Student: What surface does the binder cover on this target, a bacterial four helix bundle protein?

Tutor: A largely helical face, where hydrophobic side chains lie among charged ones. The minibinder lays two helices across it. Nothing here has been made or tested, so the structures and the effects on binding are all predictions.

Student: The target sequence is MNKEELKARTKKYALRVIKLVEALPKTTTGRTIGNQLIRSGTSIGANYRAALRARSKLEFIAKLGIVVEEADESAFWLEIIITTSEGQSEKVF

The starting binder is SLEALRAYKQAFEDLHDLVKPGYEDFLRATREWERRRAAAEDGGDDAERRRRLEARGEREIEEKFEELLEGMERVIEAIERADEAAEQ

What does M72Q do?

Tutor: Predicted affinity is about unchanged. The binder's Met72, in its second helix, rests against target Tyr48, whereas glutamine finds no lasting partner. That contact seems dispensable here, and the starting design remains the parent, the best so far on which each variant is built.

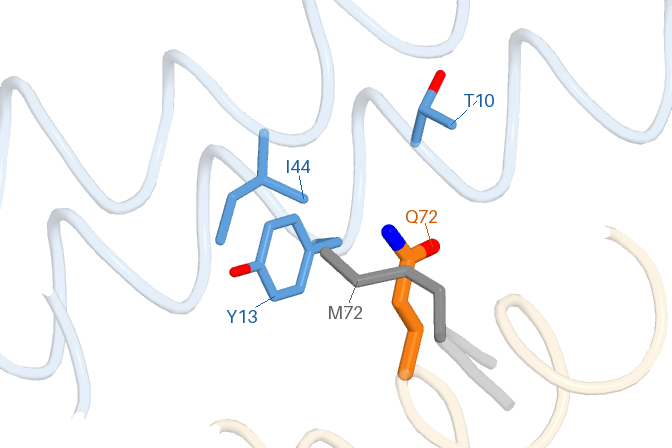
M72Q near target Thr10, Tyr13 and Ile44, with the old side chain gray, the new one orange and target residues blue. In every panel, a dashed line is a polar contact in that particular model; some don't hold up in repeat predictions, and the text doesn't count them.

Student: And F65W, on the same helix?

Tutor: By the model, it is about as likely to bind. Tryptophan keeps the phenylalanine's contact with target Phe60 and extends to Ala51 and Leu52. The larger ring fits but brings no clear benefit, so the parent stays.

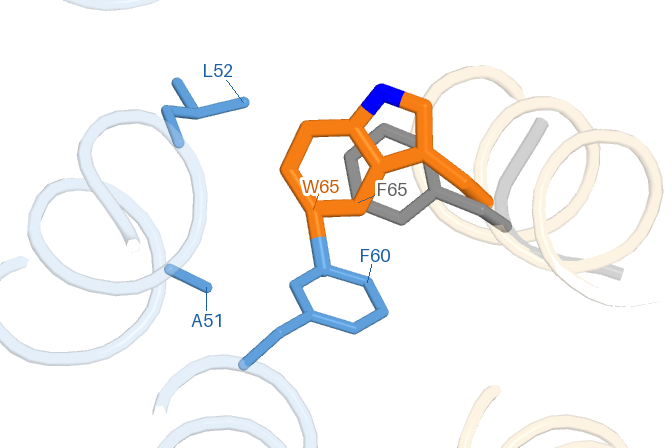
F65W beside target Ala51, Leu52 and Phe60.

Student: What about F26Y, E58N and I79F together?

Tutor: Predicted affinity is higher, making this the new parent. On the first helix, Tyr26 retains target Ile61 and trades Phe60 for Lys57. Asn58 gives up a faint touch on Lys57, while Phe79 keeps target Tyr13 and leaves Arg16. Pairing aromatic rings at Tyr13 may help, but no substitution is isolated.

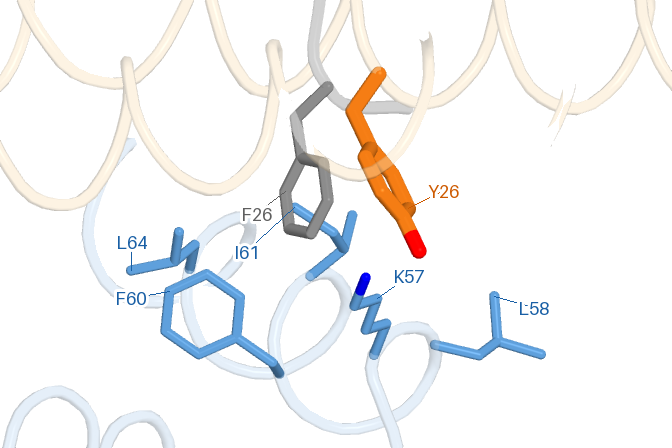
F26Y among target Lys57, Leu58, Phe60, Ile61 and Leu64.

Student: Next, E62D?

Tutor: There is no real change in predicted affinity, and it isn't kept. The shorter aspartate loses the glutamate's salt bridge to target Lys57. Binder Glu80 meanwhile gains bridges to target Lys12 and Arg16, which might compensate.

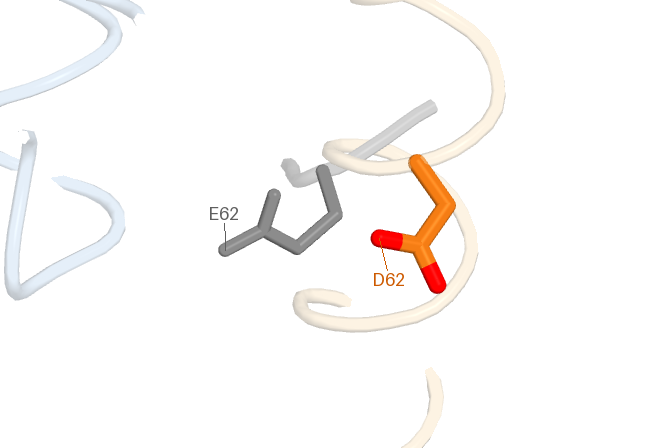
E62D, with no target residue close enough to draw.

Student: How do K20D, F79W and E80G fare?

Tutor: This variant is less likely to bind, by the model, and is dropped. Asp20 still meets target Val68, and Trp79 still meets Tyr13. Gly80 loses the glutamate's salt bridge to target Arg9 and only grazes Arg16. Glycine also tends to destabilize helices, making it a plausible but unproven cause.

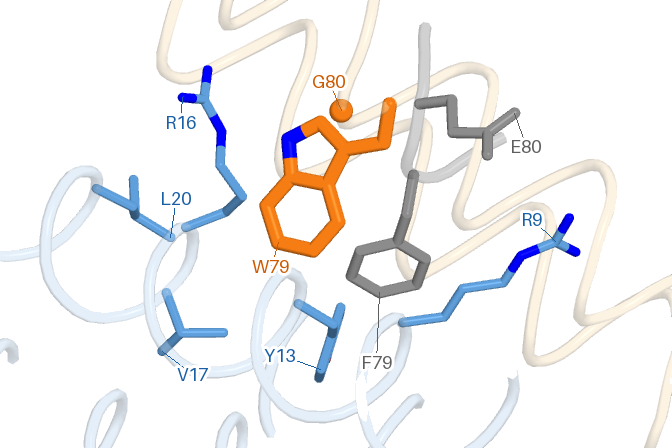
F79W and E80G near target Arg9, Tyr13, Arg16, Val17 and Leu20.

Student: What happens with Y23V?

Tutor: Predicted affinity is lower, so the parent keeps tyrosine. That first-helix ring lies against target Ile61 and Gly65; valine contacts Leu64 instead, and the binder sits differently. Valine's branching near the backbone suits helices poorly and may contribute, but the shifted pose makes a local explanation uncertain.

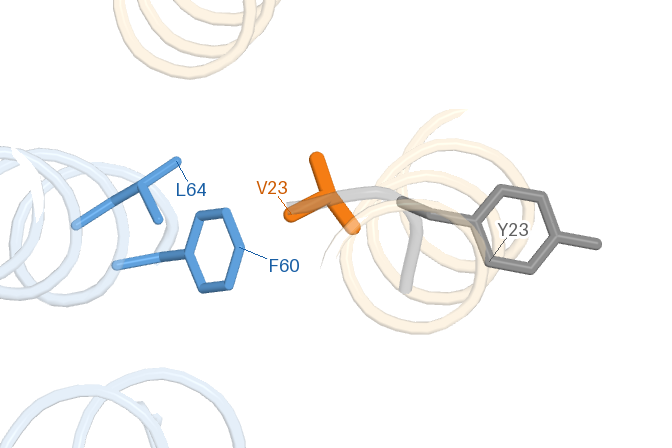
Y23V near target Phe60 and Leu64, with the old binder superimposed on the new pose.

Student: And I61V in the binder?

Tutor: The model finds it about equally likely to bind. Trimming the isoleucine removes its contact with target Lys57, while binder Asn58 gains a hydrogen bond to that lysine, perhaps offsetting the loss. The parent stands.

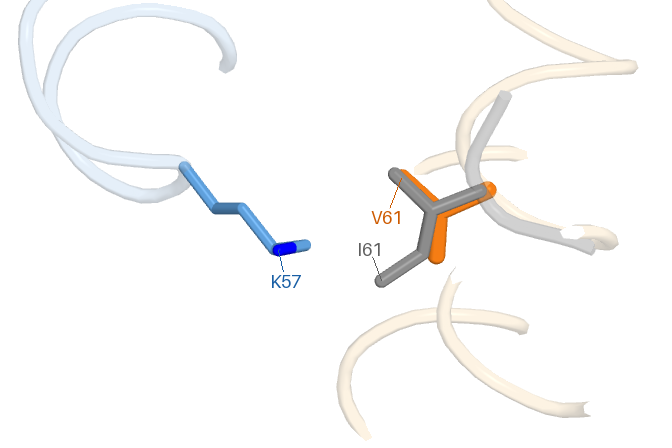
I61V near target Lys57.

Student: What of S1T, L15I and K20Y?

Tutor: Together they give lower predicted affinity and are discarded. Thr1, like the serine, only brushes the target's tail, and Tyr20 keeps target Val68. Binder Leu15 reaches target Ile44, Val67 and Ala71, but isoleucine retains only Ala71. Shape may matter in that hydrophobic patch, though the blame could be shared.

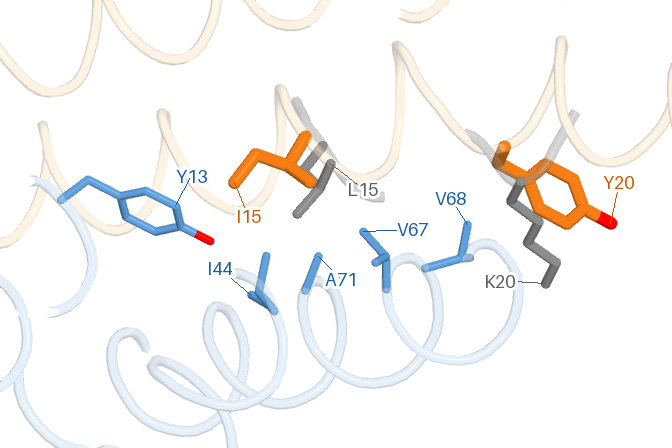
L15I and K20Y with target Tyr13, Ile44, Val67, Val68 and Ala71.

Student: Then Y8I, L15V and L69W?

Tutor: By the model, this combination is less likely to bind, and it isn't retained. Ile8 keeps target Leu20 and adds Leu78. Trp69 leaves target Phe60 for Met1, Lys3, Leu6 and Leu52. Val15 holds only Ala71, so the added contacts may fail to make up for thinner packing there.

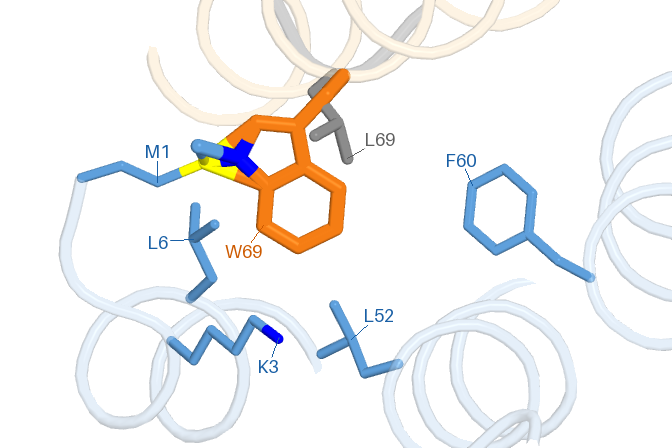
L69W among target Met1, Lys3, Leu6, Leu52 and Phe60.

Student: What do L27E, I76W and D83A do?

Tutor: Predicted affinity is much higher, and all three carry forward. Glu27 stays against target Ile61, and Ala83 still touches Arg16 without the aspartate's salt bridge. Where Ile76 meets just target Arg9, tryptophan also spans Tyr13 and Tyr48. A broad ring suits aromatic and arginine neighbors, so it is my leading explanation, although never isolated. Binder Tyr8 also gains a hydrogen bond to the backbone of target Arg16.

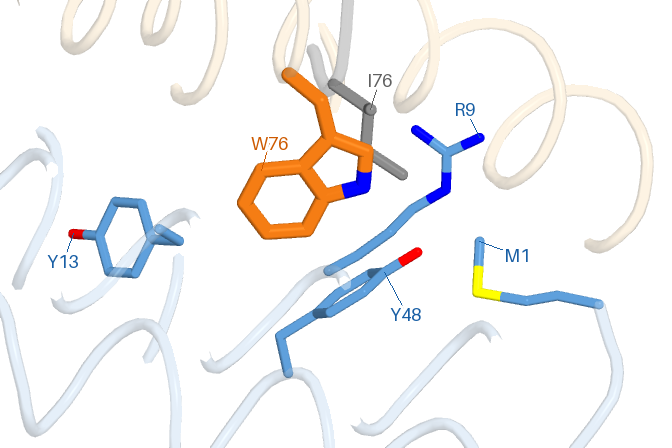
I76W with target Met1, Arg9, Tyr13 and Tyr48.

Student: How about T30Y with L69Q?

Tutor: The pair is more likely to bind, by the model, and becomes the parent. Tyr30 keeps the threonine's contacts with target Lys57 and Ile61 and adds Leu58. Gln69 touches target Leu52 as the leucine does. The ring's wider hydrophobic coverage could explain the gain, but either substitution may contribute.

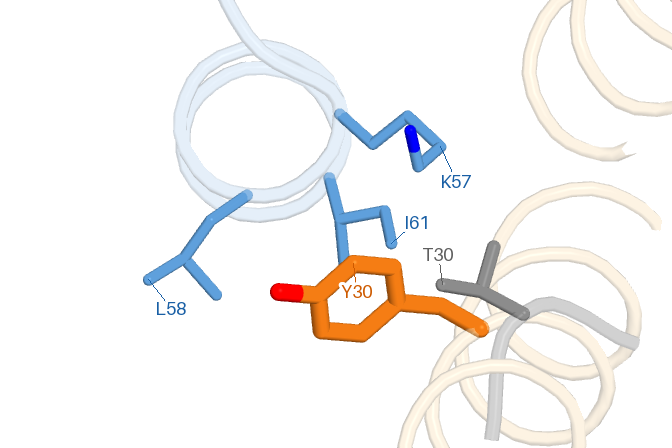
T30Y beside target Lys57, Leu58 and Ile61.

Student: And F65K?

Tutor: It brings higher predicted affinity and is adopted. Lysine's long carbon chain preserves the ring's contacts with target Leu52 and Phe60, while its amine hydrogen-bonds to the backbone of Leu52 and Ala54. Binder Glu60 also gains a salt bridge to target Lys57. Combining packing with a polar tip may help, though the decisive contact is unclear.

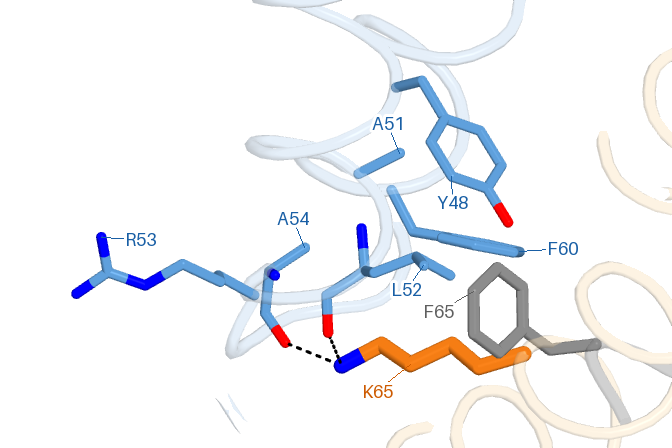
F65K near target Tyr48, Ala51, Leu52, Arg53, Ala54 and Phe60.

Student: What about F12L, E27F and I61A?

Tutor: The model makes this variant far less likely to bind, so the parent is unchanged. Leu12 keeps target Ser74, Ala75 and Leu78 but loses Ile44. Phe27 sits more fully on target Ile61, while binder Ala61 loses target Ser56 and Phe60 and hardly reaches Lys57. Binder Tyr8 loses its hydrogen bonds to the target backbone too. Underfilling the space around position 12 is one plausible cause among several.

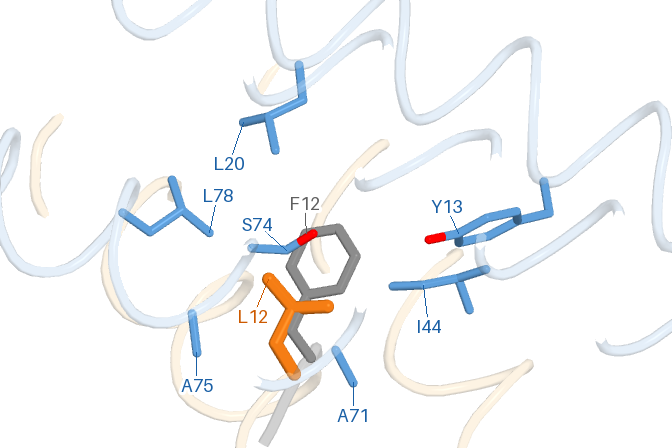
F12L among target Tyr13, Leu20, Ile44, Ala71, Ser74, Ala75 and Leu78.

Student: Does R6K change anything?

Tutor: Predicted affinity holds steady. Near the start of the first helix, lysine preserves the salt bridge to target Glu86 and adds contact with Ile82. Either positive side chain seems to serve, and arginine stays.

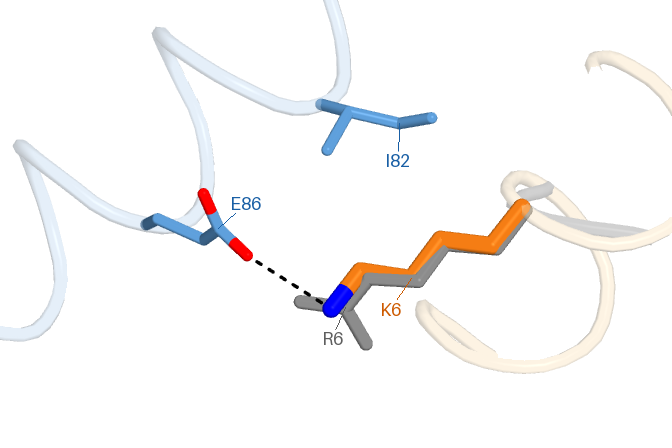
R6K beside target Ile82 and Glu86.

Student: What does Y23A do?

Tutor: It is more likely to bind, by the model, and gives a new parent. Alanine keeps target Leu64 while surrendering the tyrosine's contacts with Ile61, Gly65 and Val68, and binder Tyr26 moves from Leu64 toward Lys57. The contacts don't explain the gain. Alanine favors helices more than valine does, which may account for their opposite outcomes, but their parents differ too.

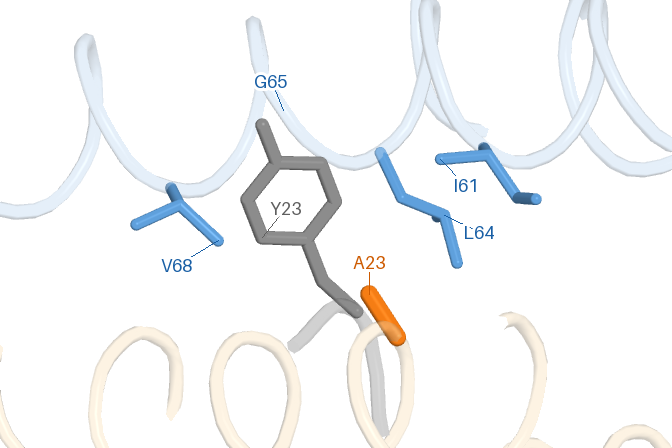
Y23A facing target Ile61, Leu64, Gly65 and Val68.

Student: And K65Y?

Tutor: Predicted affinity is much the same, so lysine remains. In this parent, lysine contacts only target Phe60; tyrosine adds Leu52, and binder Gln69 gains a hydrogen bond to target Tyr48. The lysine's charge therefore appears inessential.

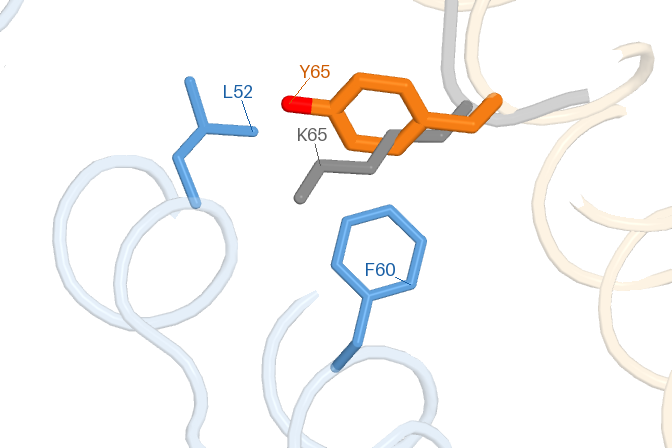
K65Y beside target Leu52 and Phe60.

Student: How do L15K, L68V and A86V turn out?

Tutor: Predicted affinity is far lower, and they are set aside. Lys15 loses the leucine's hold on target Ile44, Val67 and Ala71. Binder Val68 keeps target Leu64 and adds Val67 and Val68, while Val86 goes from grazing target Lys19 and Ala23 to lying against Leu20 and Ala23. Placing a charge in a hydrophobic patch is probably costly, but combined substitutions and an altered pose leave the cause open.

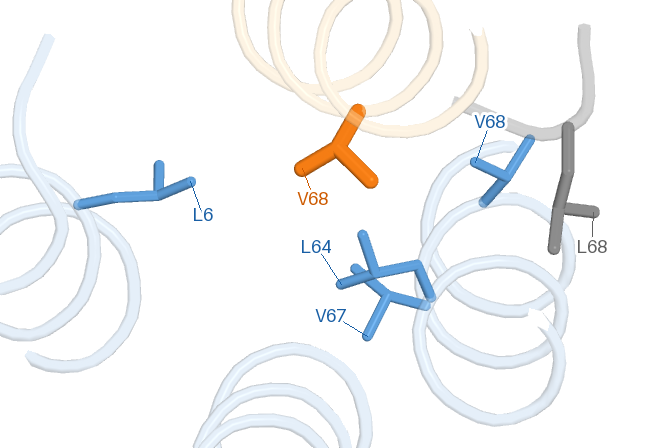
L68V near target Leu6, Leu64, Val67 and Val68, with the old binder superimposed on the new pose.

Student: What about L2S and A83E?

Tutor: By the model, binding is about as likely as before, and neither is kept. Ser2 loses the leucine's contact with target Ile82 and just skims Glu86. Glu83 adds contact with target Lys19 and a salt bridge to Arg16, but binder Glu80 loses its bridges to Lys12 and Arg16. The gains and losses may cancel.

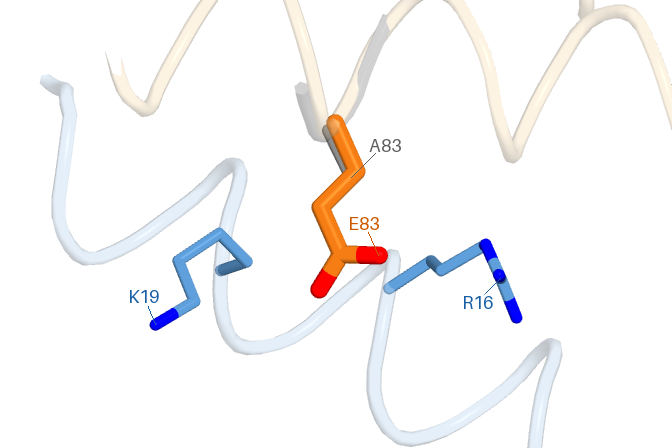
A83E beside target Arg16 and Lys19.

Student: Which design is best overall?

Tutor: The parent established by Y23A, which also carries F26Y, L27E, T30Y, E58N, F65K, L69Q, I76W, I79F and D83A. Its predicted affinity is far higher than the starting design's, and its interface is modelled with confidence.

Its sequence is SLEALRAYKQAFEDLHDLVKPGAEDYERAYREWERRRAAAEDGGDDAERRRRLEARGNREIEEKKEELQEGMERVWEAFERAAEAAEQ

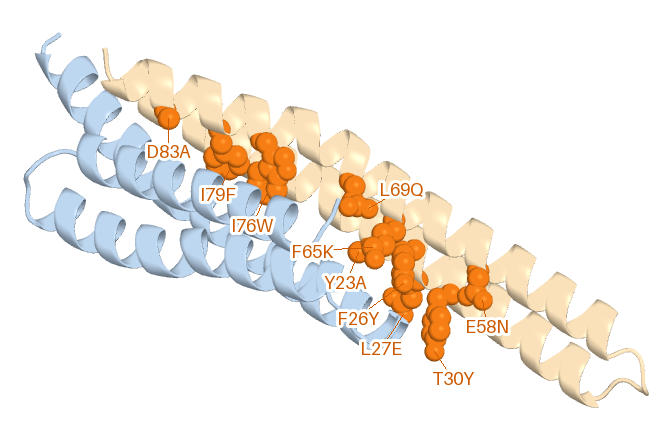
The final complex, with the target pale blue, the binder pale orange and side chains that differ from the start as orange spheres.

Student: So what does this target want from a binder?

Tutor: The predictions favor hydrophobic packing bordered by complementary charges. On the binder's first helix, Phe12 and Leu15 cover the patch around target Ile44, Ala71 and Leu78, and Tyr8 hydrogen-bonds to the target backbone. Alanine suits position 23, with tyrosines at 26 and 30 around target Lys57 and Ile61.

On the second helix, they favor Trp76 and Phe79 against target Tyr13, and lysine or tyrosine at 65 beside target Phe60. At the edges, a positive residue at binder position 6 meets target Glu86, while binder glutamates at 73, 80 and 87 face target Arg9, Lys12, Arg16 and Lys19.

They argue against valine at 23 and, less firmly because these come with other substitutions, against replacing Leu15, shrinking Phe12 or putting glycine at 80. Extra contacts alone do not reliably raise predicted affinity.